The target is a bacterial DUF2283 domain-containing protein, a member of a family whose function is not established. The binder is a nanobody, which meets its target mainly through three loops, CDR1, CDR2 and CDR3. Residues are numbered sequentially along each chain as shown, not by an antibody scheme.

Target sequence: MVNNKIYLKVSEDDPDVAYLYLPGHPGERKENIIKAQIRLYDIIKNYKGPDIYLDIDQKDNVIGIEILG

Starting design: QVQLVESGGGLVQAGDSLRVSCAGSGFTFRSYFLGWFRQAPGKEREFVASISRAGITNYADSVRGRFTISRDNAESMMYLQMNSLKPEDTAVYYCAATDRSLFYIGNTDEYDYWGQGTQVTVSS

Co-folded model of the target and the binder:
Amino acid sequence: MVNNKIYLKVSEDDPDVAYLYLPGHPGERKENIIKAQIRLYDIIKNYKGPDIYLDIDQKDNVIGIEILG
Amino acid sequence: QVQLVESGGGLVQAGDSLRVSCAGSGFTFRSYFLGWFRQAPGKEREFVASISRAGITNYADSVRGRFTISRDNAESMMYLQMNSLKPEDTAVYYCAATDRSLFYIGNTDEYDYWGQGTQVTVSS
């Protein structure tokens, strides 16, 4: 079952670490759904934000965002 | 200078559980995407499980529901808990790490750092 909401999960052990579930994400560990990751720093020149990774599914949709403060 | 060292492999019976470990050194462990791969005799190295920097996991279909990957960034350790082991799980298990900007999580060529492997043998 896919997640129809945007949902933020903050790590209990490391408050600088969070994961943003986007619409279409099937949820935690339900399937082998991630094809690739893309690091935002390497696609925006002079990026000055937290370290962010985009999770890409088999259909090239962005379904999740990792945030490392 | 980057090192990954697996441990915990062994000989077990079908249906048993076994936990393998991967110790990392020489790099900032929390900054790496981590994975477990395995290679059975006569076969290609194949993806088993991965854990992202934020703790998001992925599993090969053949191990889903039986294996659990975890990481402990404070101790620079990654683990693979393997339950309900089958003879077809017999393989050398490798830990791997990547910090690449774009990578396909199941492709061995995307991981720059590898351990030497630990043998897991499951007898019937």
């Amino acid at each position: 079952m896919v997640n129809n909401k945007i949902y933020l999960k903050v790590s209990e052990d490391d408050p600088d670490v969070a994961y943003l579930y986007l619409p279409g994400h099937p949820g935690e560990r339900k399937e082998n759904i991630i094809k690739a990751q893309i690091r935002l720093y390497d696609i925006i020149k002079n990026y000055k934000g937290p370290d962010i990774y985009l999770d890409i599914d088999q259909k090239d949709n962005v379904i999740g965002i990792e945030i490392l403060g | 200078q980057v090192q990954l060292v697996e441990s915990g492999g062994g000989l077990v019976q079908a249906g048993d559980s076994l936990r393998v470990s991967c110790a990392g050194s020489g790099f900032t462990f929390r900054s790496y995407f981590l994975g477990w791969f395995r290679q059975a005799p006569g076969k290609e190295r194949e993806f088993v499980a991965s854990i992202s920097r934020a703790g998001i996991t992925n599993y090969a279909d053949s191990v889903r529901g039986r294996f659990t990957i975890s990481r402990d960034n404070a101790e620079s350790m990654m683990y693979l808990q393997m339950n309900s082991l089958k003879p077809e799980d017999t393989a050398v298990y490798y830990c791997a790490a990547t910090d690449r900007s774009l990578f396909y999580i199941g492709n061995t060529d995307e991981y720059d750092y590898w351990g030497q492997g630990t043998q897991v043998t499951v007898s019937s």

The starting design has no placement on the target that the modelling trusts, so its contacts cannot be described. Structures and binding changes alike are computed here; nothing has been confirmed by measurement. Each round mutates the best design so far, and a mutation is carried forward only if its round yields a new best.

## Round 1: N107D

N107 sits late in CDR3. With no reliable starting pose, there is no telling what it touches. The mutation swaps a neutral amide for a negatively charged acid of nearly the same size.

Predicted binding is greatly improved, and N107D joins the best design so far. The complex now has a usable pose, yet D107 itself makes no lasting contact with the target. The contacts therefore don't explain the gain; an indirect effect of the new charge on CDR3 is possible, but unproven.

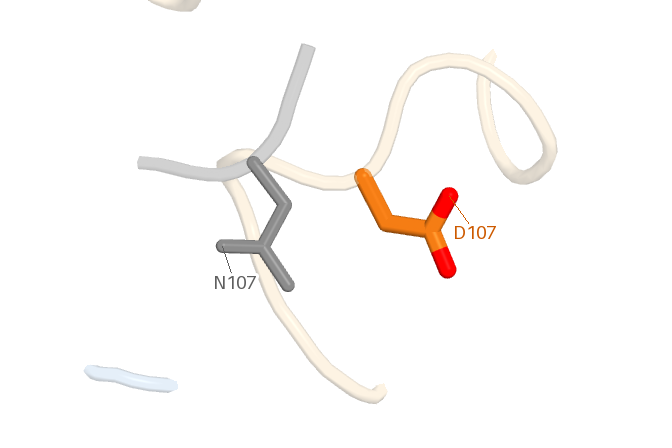
N107D in close-up, with the old side chain gray and the new one orange; no target residue (these would be blue) is close enough to be drawn. Each close-up shows one of several predicted models, with close polar atoms joined by dashes; the text counts only contacts that most of the models share.

## Round 2: S101H

S101, in CDR3, is a small residue with a lot to do. It lies against the target's I38, its side chain hydrogen-bonds to the backbone of R39 and to D42, and its own backbone bonds to D42 as well. Histidine is also polar, but much larger.

The mutation is expected to hurt badly, and the best design stays as it was. No trustworthy pose remains to show what H101 does. The likely reason is size: a spot that holds serine this closely may have no room for an imidazole ring.

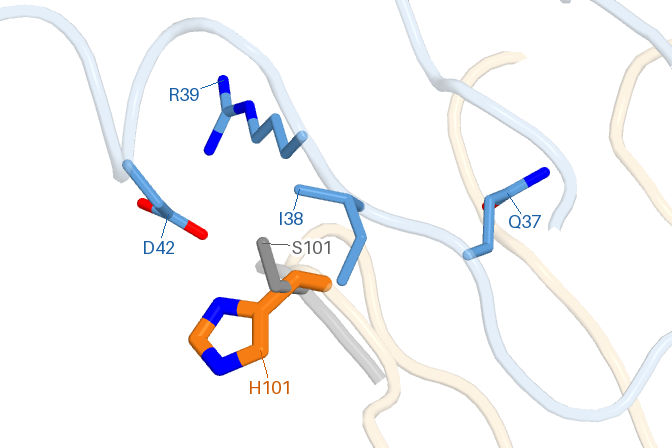
S101H in close-up, with target residues Q37, I38, R39 and D42.

## Round 3: D99V/F103I

Both mutations are in CDR3. D99 forms a salt bridge with the target's R39, and its backbone hydrogen-bonds to R39 and Y53. F103 rests against I38.

The pair is predicted to bind far more weakly and is dropped. V99 keeps only the backbone bond to Y53, while I103 merely grazes K35, A36 and I38. In CDR2, I56 comes away from I33, although N58 gains contact with I34. Valine has no charge to offer R39, which probably accounts for part of the loss; the share due to F103I can't be separated.

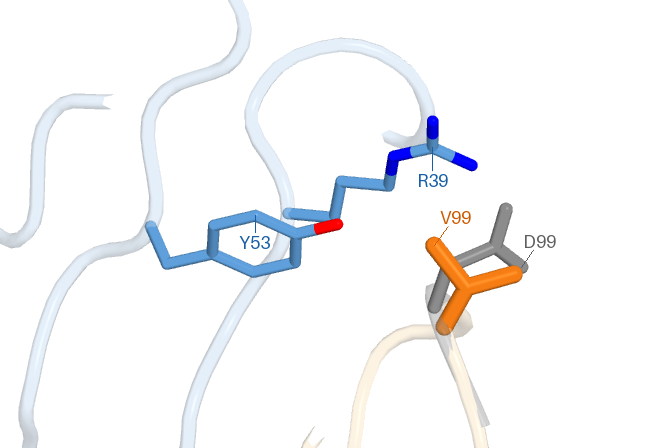
D99V in close-up, with target residues R39 and Y53.

## Round 4: N58L/F103I

N58, in CDR2, lies against the target's N32 and uses its side chain to hydrogen-bond to the backbone of I34. F103 again starts out against I38.

Predicted binding is sharply reduced, so neither mutation is kept. The pose is no longer reliable, and the new contacts can't be read. Leucine is about the size of asparagine but can't form a side-chain hydrogen bond, so losing the link to I34 is a plausible cause. F103I may contribute too.

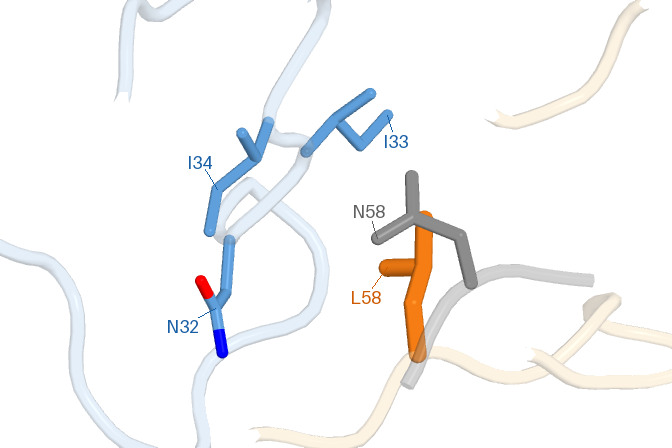
N58L in close-up, with target residues N32, I33 and I34.

## Round 5: R30E/S52R

R30, in CDR1, forms a salt bridge with the target's D14. S52, in CDR2, hydrogen-bonds to E66. One mutation reverses a charge and the other puts a long, positively charged side chain where a small one was.

This pair is expected to hurt severely, and the best design so far is unchanged. Once more there is no dependable pose. Glutamate at position 30 would set a negative charge near the acidic D14, and that repulsion likely matters, but the round doesn't show which mutation does more damage.

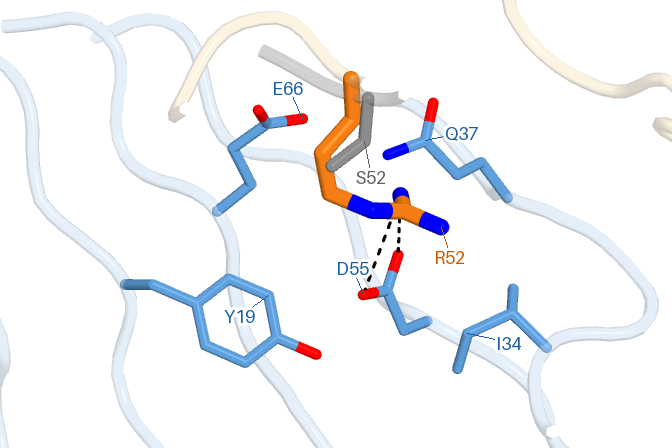
S52R in close-up, with target residues Y19, I34, Q37, D55 and E66.

## Round 6: F33Y/S101W

F33, in CDR1, lies against the target's Q37. S101 still holds its contacts with I38, R39 and D42. Tyrosine adds a hydroxyl to the ring at 33; tryptophan replaces one of the smallest side chains with the largest.

Predicted binding drops steeply, and the mutations are discarded. The model gives no reliable view of either new residue. Bulk at position 101 is the likelier problem, in keeping with the histidine result, though F33Y is never tested alone.

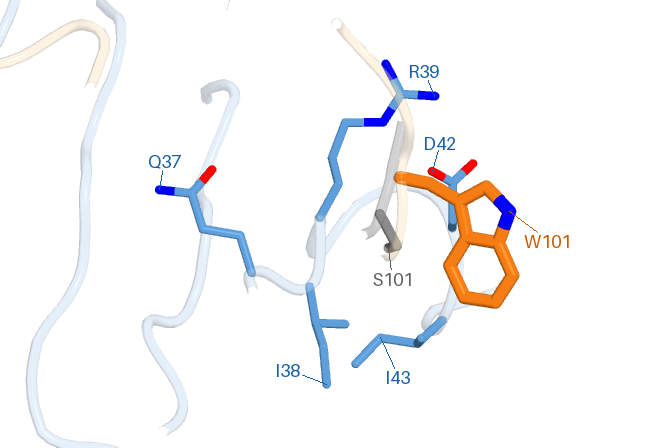
S101W in close-up, with target residues Q37, I38, R39, D42 and I43.

## Round 7: D99M/L102H

D99 pairs with the target's R39 through its charge, and its backbone reaches R39 and Y53. Its near neighbor L102 forms a backbone-to-backbone hydrogen bond with Q37.

The double mutant is predicted to bind much more weakly and goes no further. M99 only brushes Y53. H102 now leans on I38, and its bond to Q37 is gone. S101 gains a backbone bond with R39, but R53 loses its bond to Y53. Methionine, like valine, can't replace the charge of aspartate, which probably explains some of the drop.

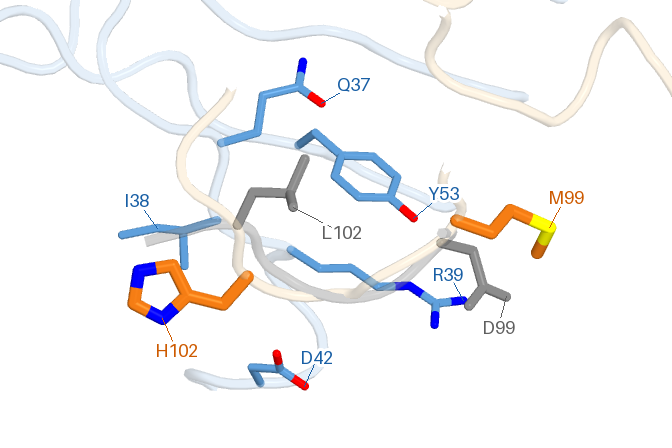
L102H and D99M in close-up, with target residues Q37, I38, R39, D42 and Y53.

## Round 8: S31P

S31, in CDR1, makes only slight contact with the target's Y53 and L68. Proline takes its place, alone this time.

The mutation is expected to hurt badly, and serine stays. P31 keeps its light touch on Y53 but not on L68. In CDR2, N58 shifts its hydrogen bonds to the backbones of N32 and I33, and I56 leaves I33. These changes look too small to explain the size of the loss. Proline does restrict the backbone, so a disturbed CDR1 is one possibility.

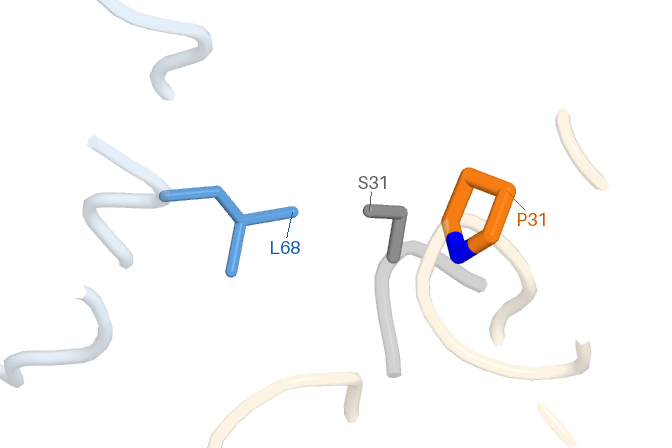
S31P in close-up, with target residue L68.

## Round 9: S52R/T57V

Both positions are in CDR2. S52 hydrogen-bonds to the target's E66, and T57 shares a backbone-to-backbone hydrogen bond with N32.

Predicted binding is greatly reduced, and both mutations are rejected. R52 does find partners, with a salt bridge to D55 and contact with E66. V57, however, loses the bond to N32, and I56, N58 and Y59 each lose a contact in the I33, I34 and E31 stretch. The new charge pair apparently doesn't make up for these losses.

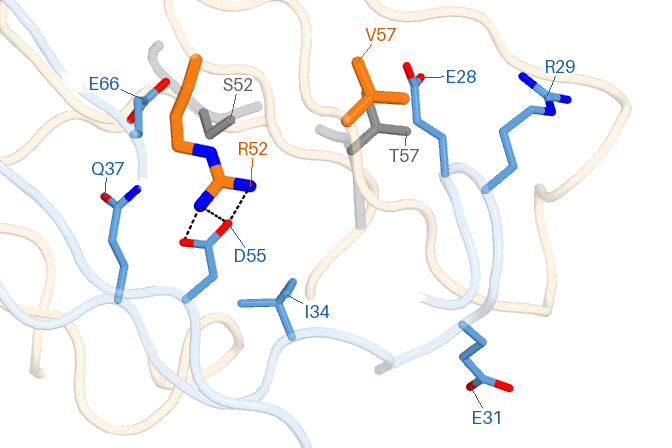
S52R and T57V in close-up, with target residues E28, R29, E31, I34, Q37, D55 and E66.

## Round 10: T57R/F103R

T57 holds its backbone bond with the target's N32, and F103 lies against I38. Arginine, long and positively charged, goes in at both places.

The pair is predicted to bind more tightly, and both mutations are carried forward. R57 keeps the bond to N32. R103 gives up I38 for faint contact with K35 and A36, while nearby I105 settles against I34. R64 loses a salt bridge with E31. The contacts don't clearly explain the gain, and neither arginine can be credited on its own.

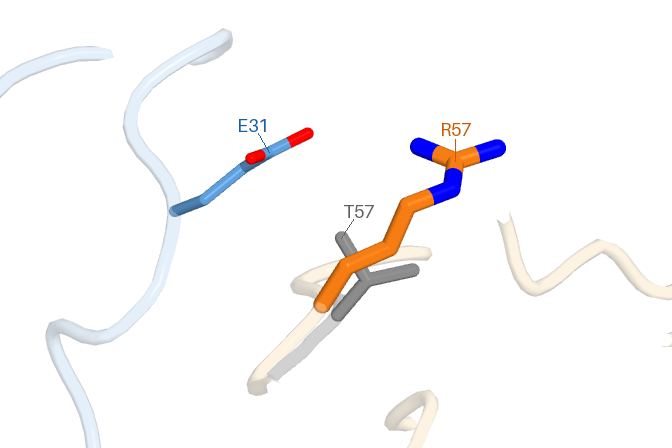
T57R in close-up, with target residue E31.

## Round 11: R100Y/L102I

R100, in CDR3, has only passing contact with the target's R39, D42 and Y53. L102 keeps its backbone-to-backbone bond with Q37.

Predicted binding is essentially unchanged, so the best design so far stands. Y100 still skims R39 and D42, and I102 keeps the bond to Q37. A54 loses contact with Y19, and I105 with I34. Isoleucine matches leucine in size and greasiness, which fits the lack of a marked effect.

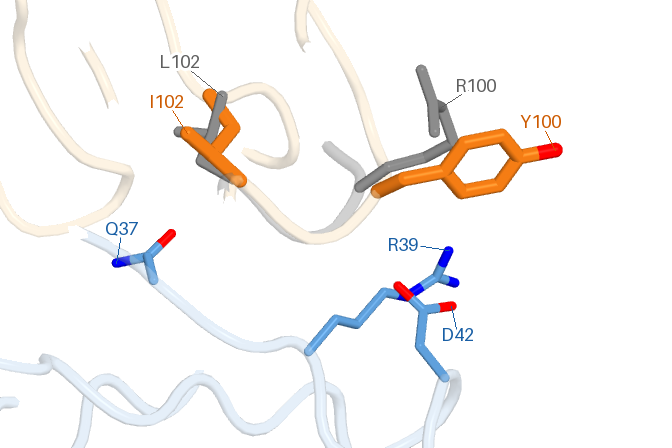
L102I and R100Y in close-up, with target residues Q37, R39 and D42.

## Round 12: L102Y

L102 is mutated again, now alone and to a large aromatic residue. It begins with the same backbone bond to the target's Q37.

The mutation is expected to hurt severely and is not kept. Y102 retains that bond and even adds contact with A36 and Q37. Its neighbors pay for it: F33 loses Q37, while I56 and I105 both lose I34. Tyrosine is probably too bulky here and crowds out side chains that were already well placed.

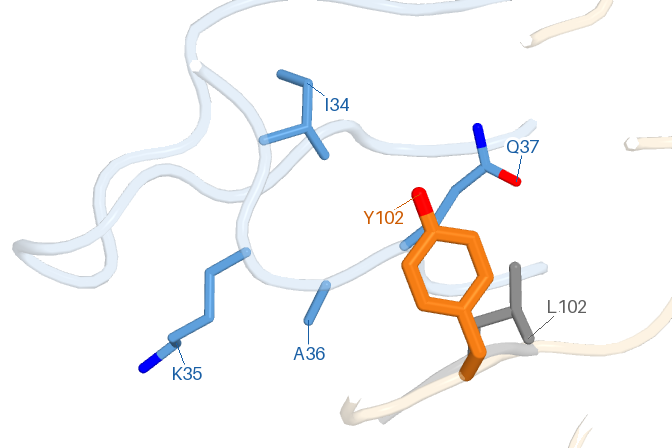
L102Y in close-up, with target residues I34, K35, A36 and Q37.

## Round 13: F33M/R100Y

F33 lies against the target's Q37, and R100 lightly meets R39, D42 and Y53.

The pair is predicted to bind more weakly, and neither mutation is adopted. Y100 touches the same three residues as before, but M33 has only a weak hold on Q37. Methionine lacks the broad aromatic ring of phenylalanine, a likely reason for the loss. R100Y seemed harmless beside L102I, which also points toward position 33 without proving it.

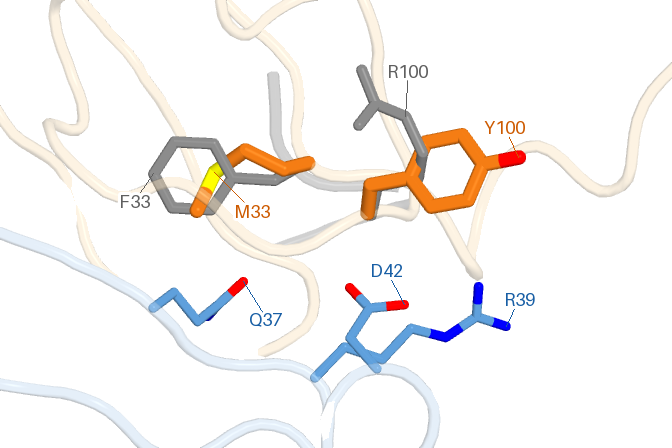
R100Y and F33M in close-up, with target residues Q37, R39 and D42.

## Round 14: R57S/Y59H

R57 shares a backbone-to-backbone bond with the target's N32. Y59, also in CDR2, lies against E31 and hydrogen-bonds to N32 through its backbone.

Predicted binding falls by a large margin, and the mutations are dropped. S57 trades its bond to N32 for one to E31. H59 keeps the old contacts and adds a hydrogen bond to E31. Meanwhile I56 loses both I33 and I34, and R30 loses a salt bridge with D16. The extra polar bonds probably don't repay the lost greasy contact.

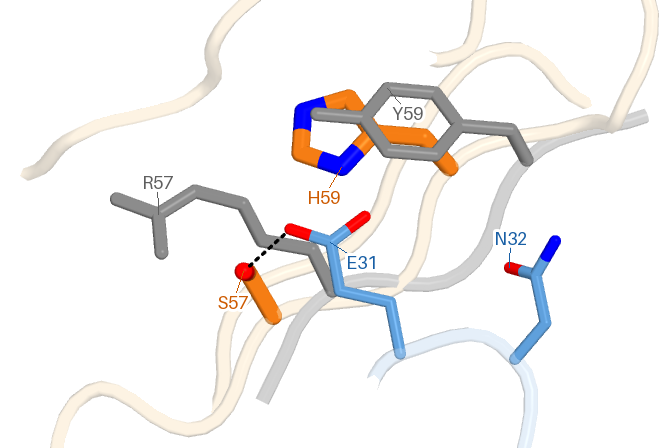
Y59H and R57S in close-up, with target residues E31 and N32.

## Round 15: S52R/R57T

S52 bonds to the target's E66, and R57 to the backbone of N32. This round puts arginine at 52 and returns 57 to its original threonine.

The combination is expected to hurt, though less drastically than many others, and it is not kept. R52 forms a salt bridge with D55 and touches Y19 and E66. T57 moves its backbone bond to E28. A54 leaves Y19, I56 swaps I33 for Y21, and R30 loses D16. Fitting a long side chain at 52 likely comes at its neighbors' expense.

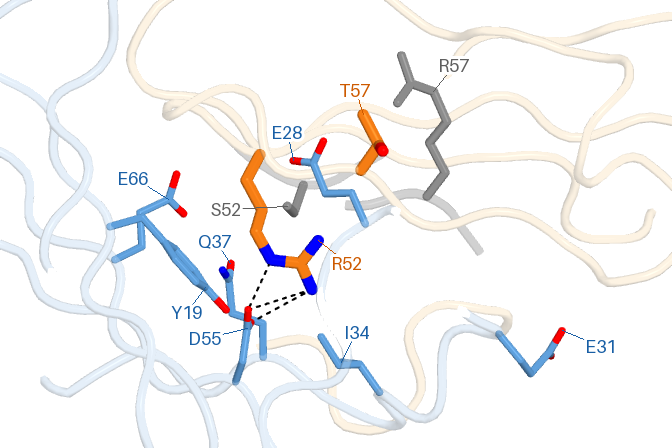
S52R and R57T in close-up, with target residues Y19, E28, E31, I34, Q37, D55 and E66.

## Round 16: R53N/A54N

R53, in CDR2, forms a salt bridge with the target's E66, hydrogen-bonds to Q37 and Y53, and touches L68. A54 sits against Y19.

Predicted binding barely moves, and the best design so far is retained. N53 gives up the salt bridge but bonds to Q37 and R39. N54 stays on Y19 and adds a backbone bond to E66. Asparagine is polar enough to replace some of arginine's hydrogen bonds, so gains and losses plausibly balance.

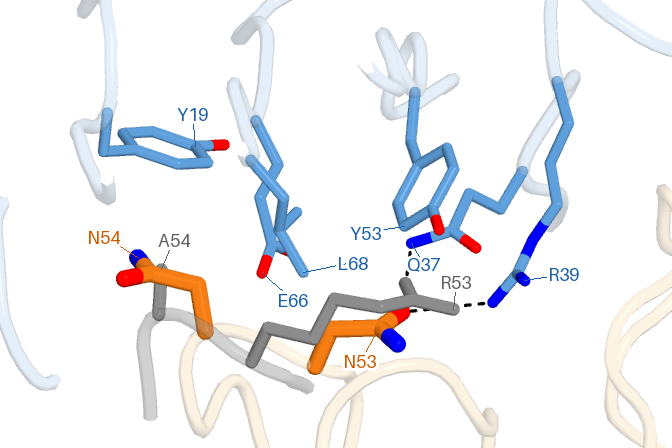
R53N and A54N in close-up, with target residues Y19, Q37, R39, Y53, E66 and L68.

## Round 17: R30V/S52T

R30 forms a salt bridge with the target's D16, and S52 hydrogen-bonds to E66. Valine removes the charge at 30; threonine adds a single methyl group at 52.

Predicted binding is improved, and both mutations are carried forward. V30 now rests against D14, and T52 keeps the bond to E66, as expected of a residue that shares serine's hydroxyl. Why losing a salt bridge should do no harm isn't clear from the contacts, and the two effects can't be separated.

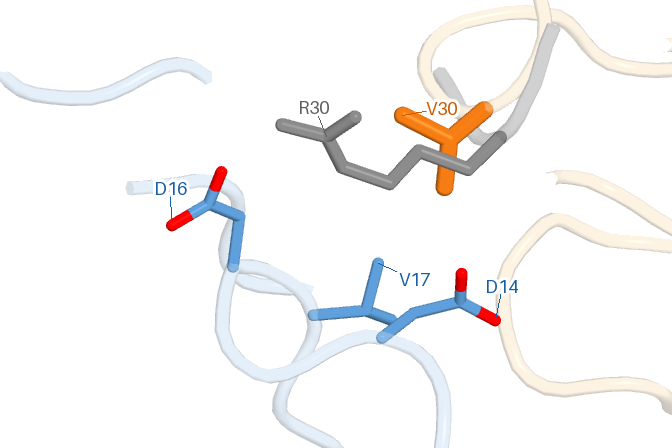
R30V in close-up, with target residues D14, D16 and V17.

## The best design and what this target wants

The best design overall is the one from round 17, carrying N107D, T57R/F103R and R30V/S52T. It is predicted to bind far more tightly than the starting design, in a pose the modelling trusts.

Final design: QVQLVESGGGLVQAGDSLRVSCAGSGFTFVSYFLGWFRQAPGKEREFVASITRAGIRNYADSVRGRFTISRDNAESMMYLQMNSLKPEDTAVYYCAATDRSLRYIGDTDEYDYWGQGTQVTVSS

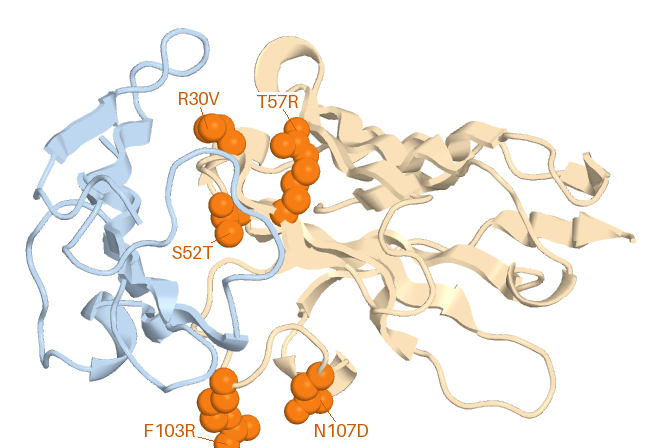
The whole final complex, with the target pale blue, the binder pale orange and the side chains that differ from the start shown as orange spheres.

The predicted interface centers on the target's loop and strand from E31 to R39, with D42, Y53 and E66 alongside. In CDR3, the predictions favor an acid at 99 to pair with R39; both uncharged replacements do badly, though always in company. Position 101 wants a small hydroxyl residue: histidine alone is costly, and tryptophan fails in a pair. At 102 a mid-sized greasy residue suits, since isoleucine is tolerated and tyrosine alone is not.

In CDR2, position 52 favors a small hydroxyl residue facing E66, and arginine there loses in all three pairings. N58 is best kept for its polar side chain, and I56 for its greasy contact with I33 and I34. Arginine at 57 belongs to the best design, but its own share is unproven. Positions 53 and 54 accept asparagine together.

In CDR1, phenylalanine at 33 looks preferable to methionine or tyrosine, although neither is tested alone. Position 30 takes arginine or valine, while glutamate, close to D14, is best avoided, as is proline at 31. N107D helps by itself for reasons the contacts don't reveal, a reminder that a useful mutation need not touch the target.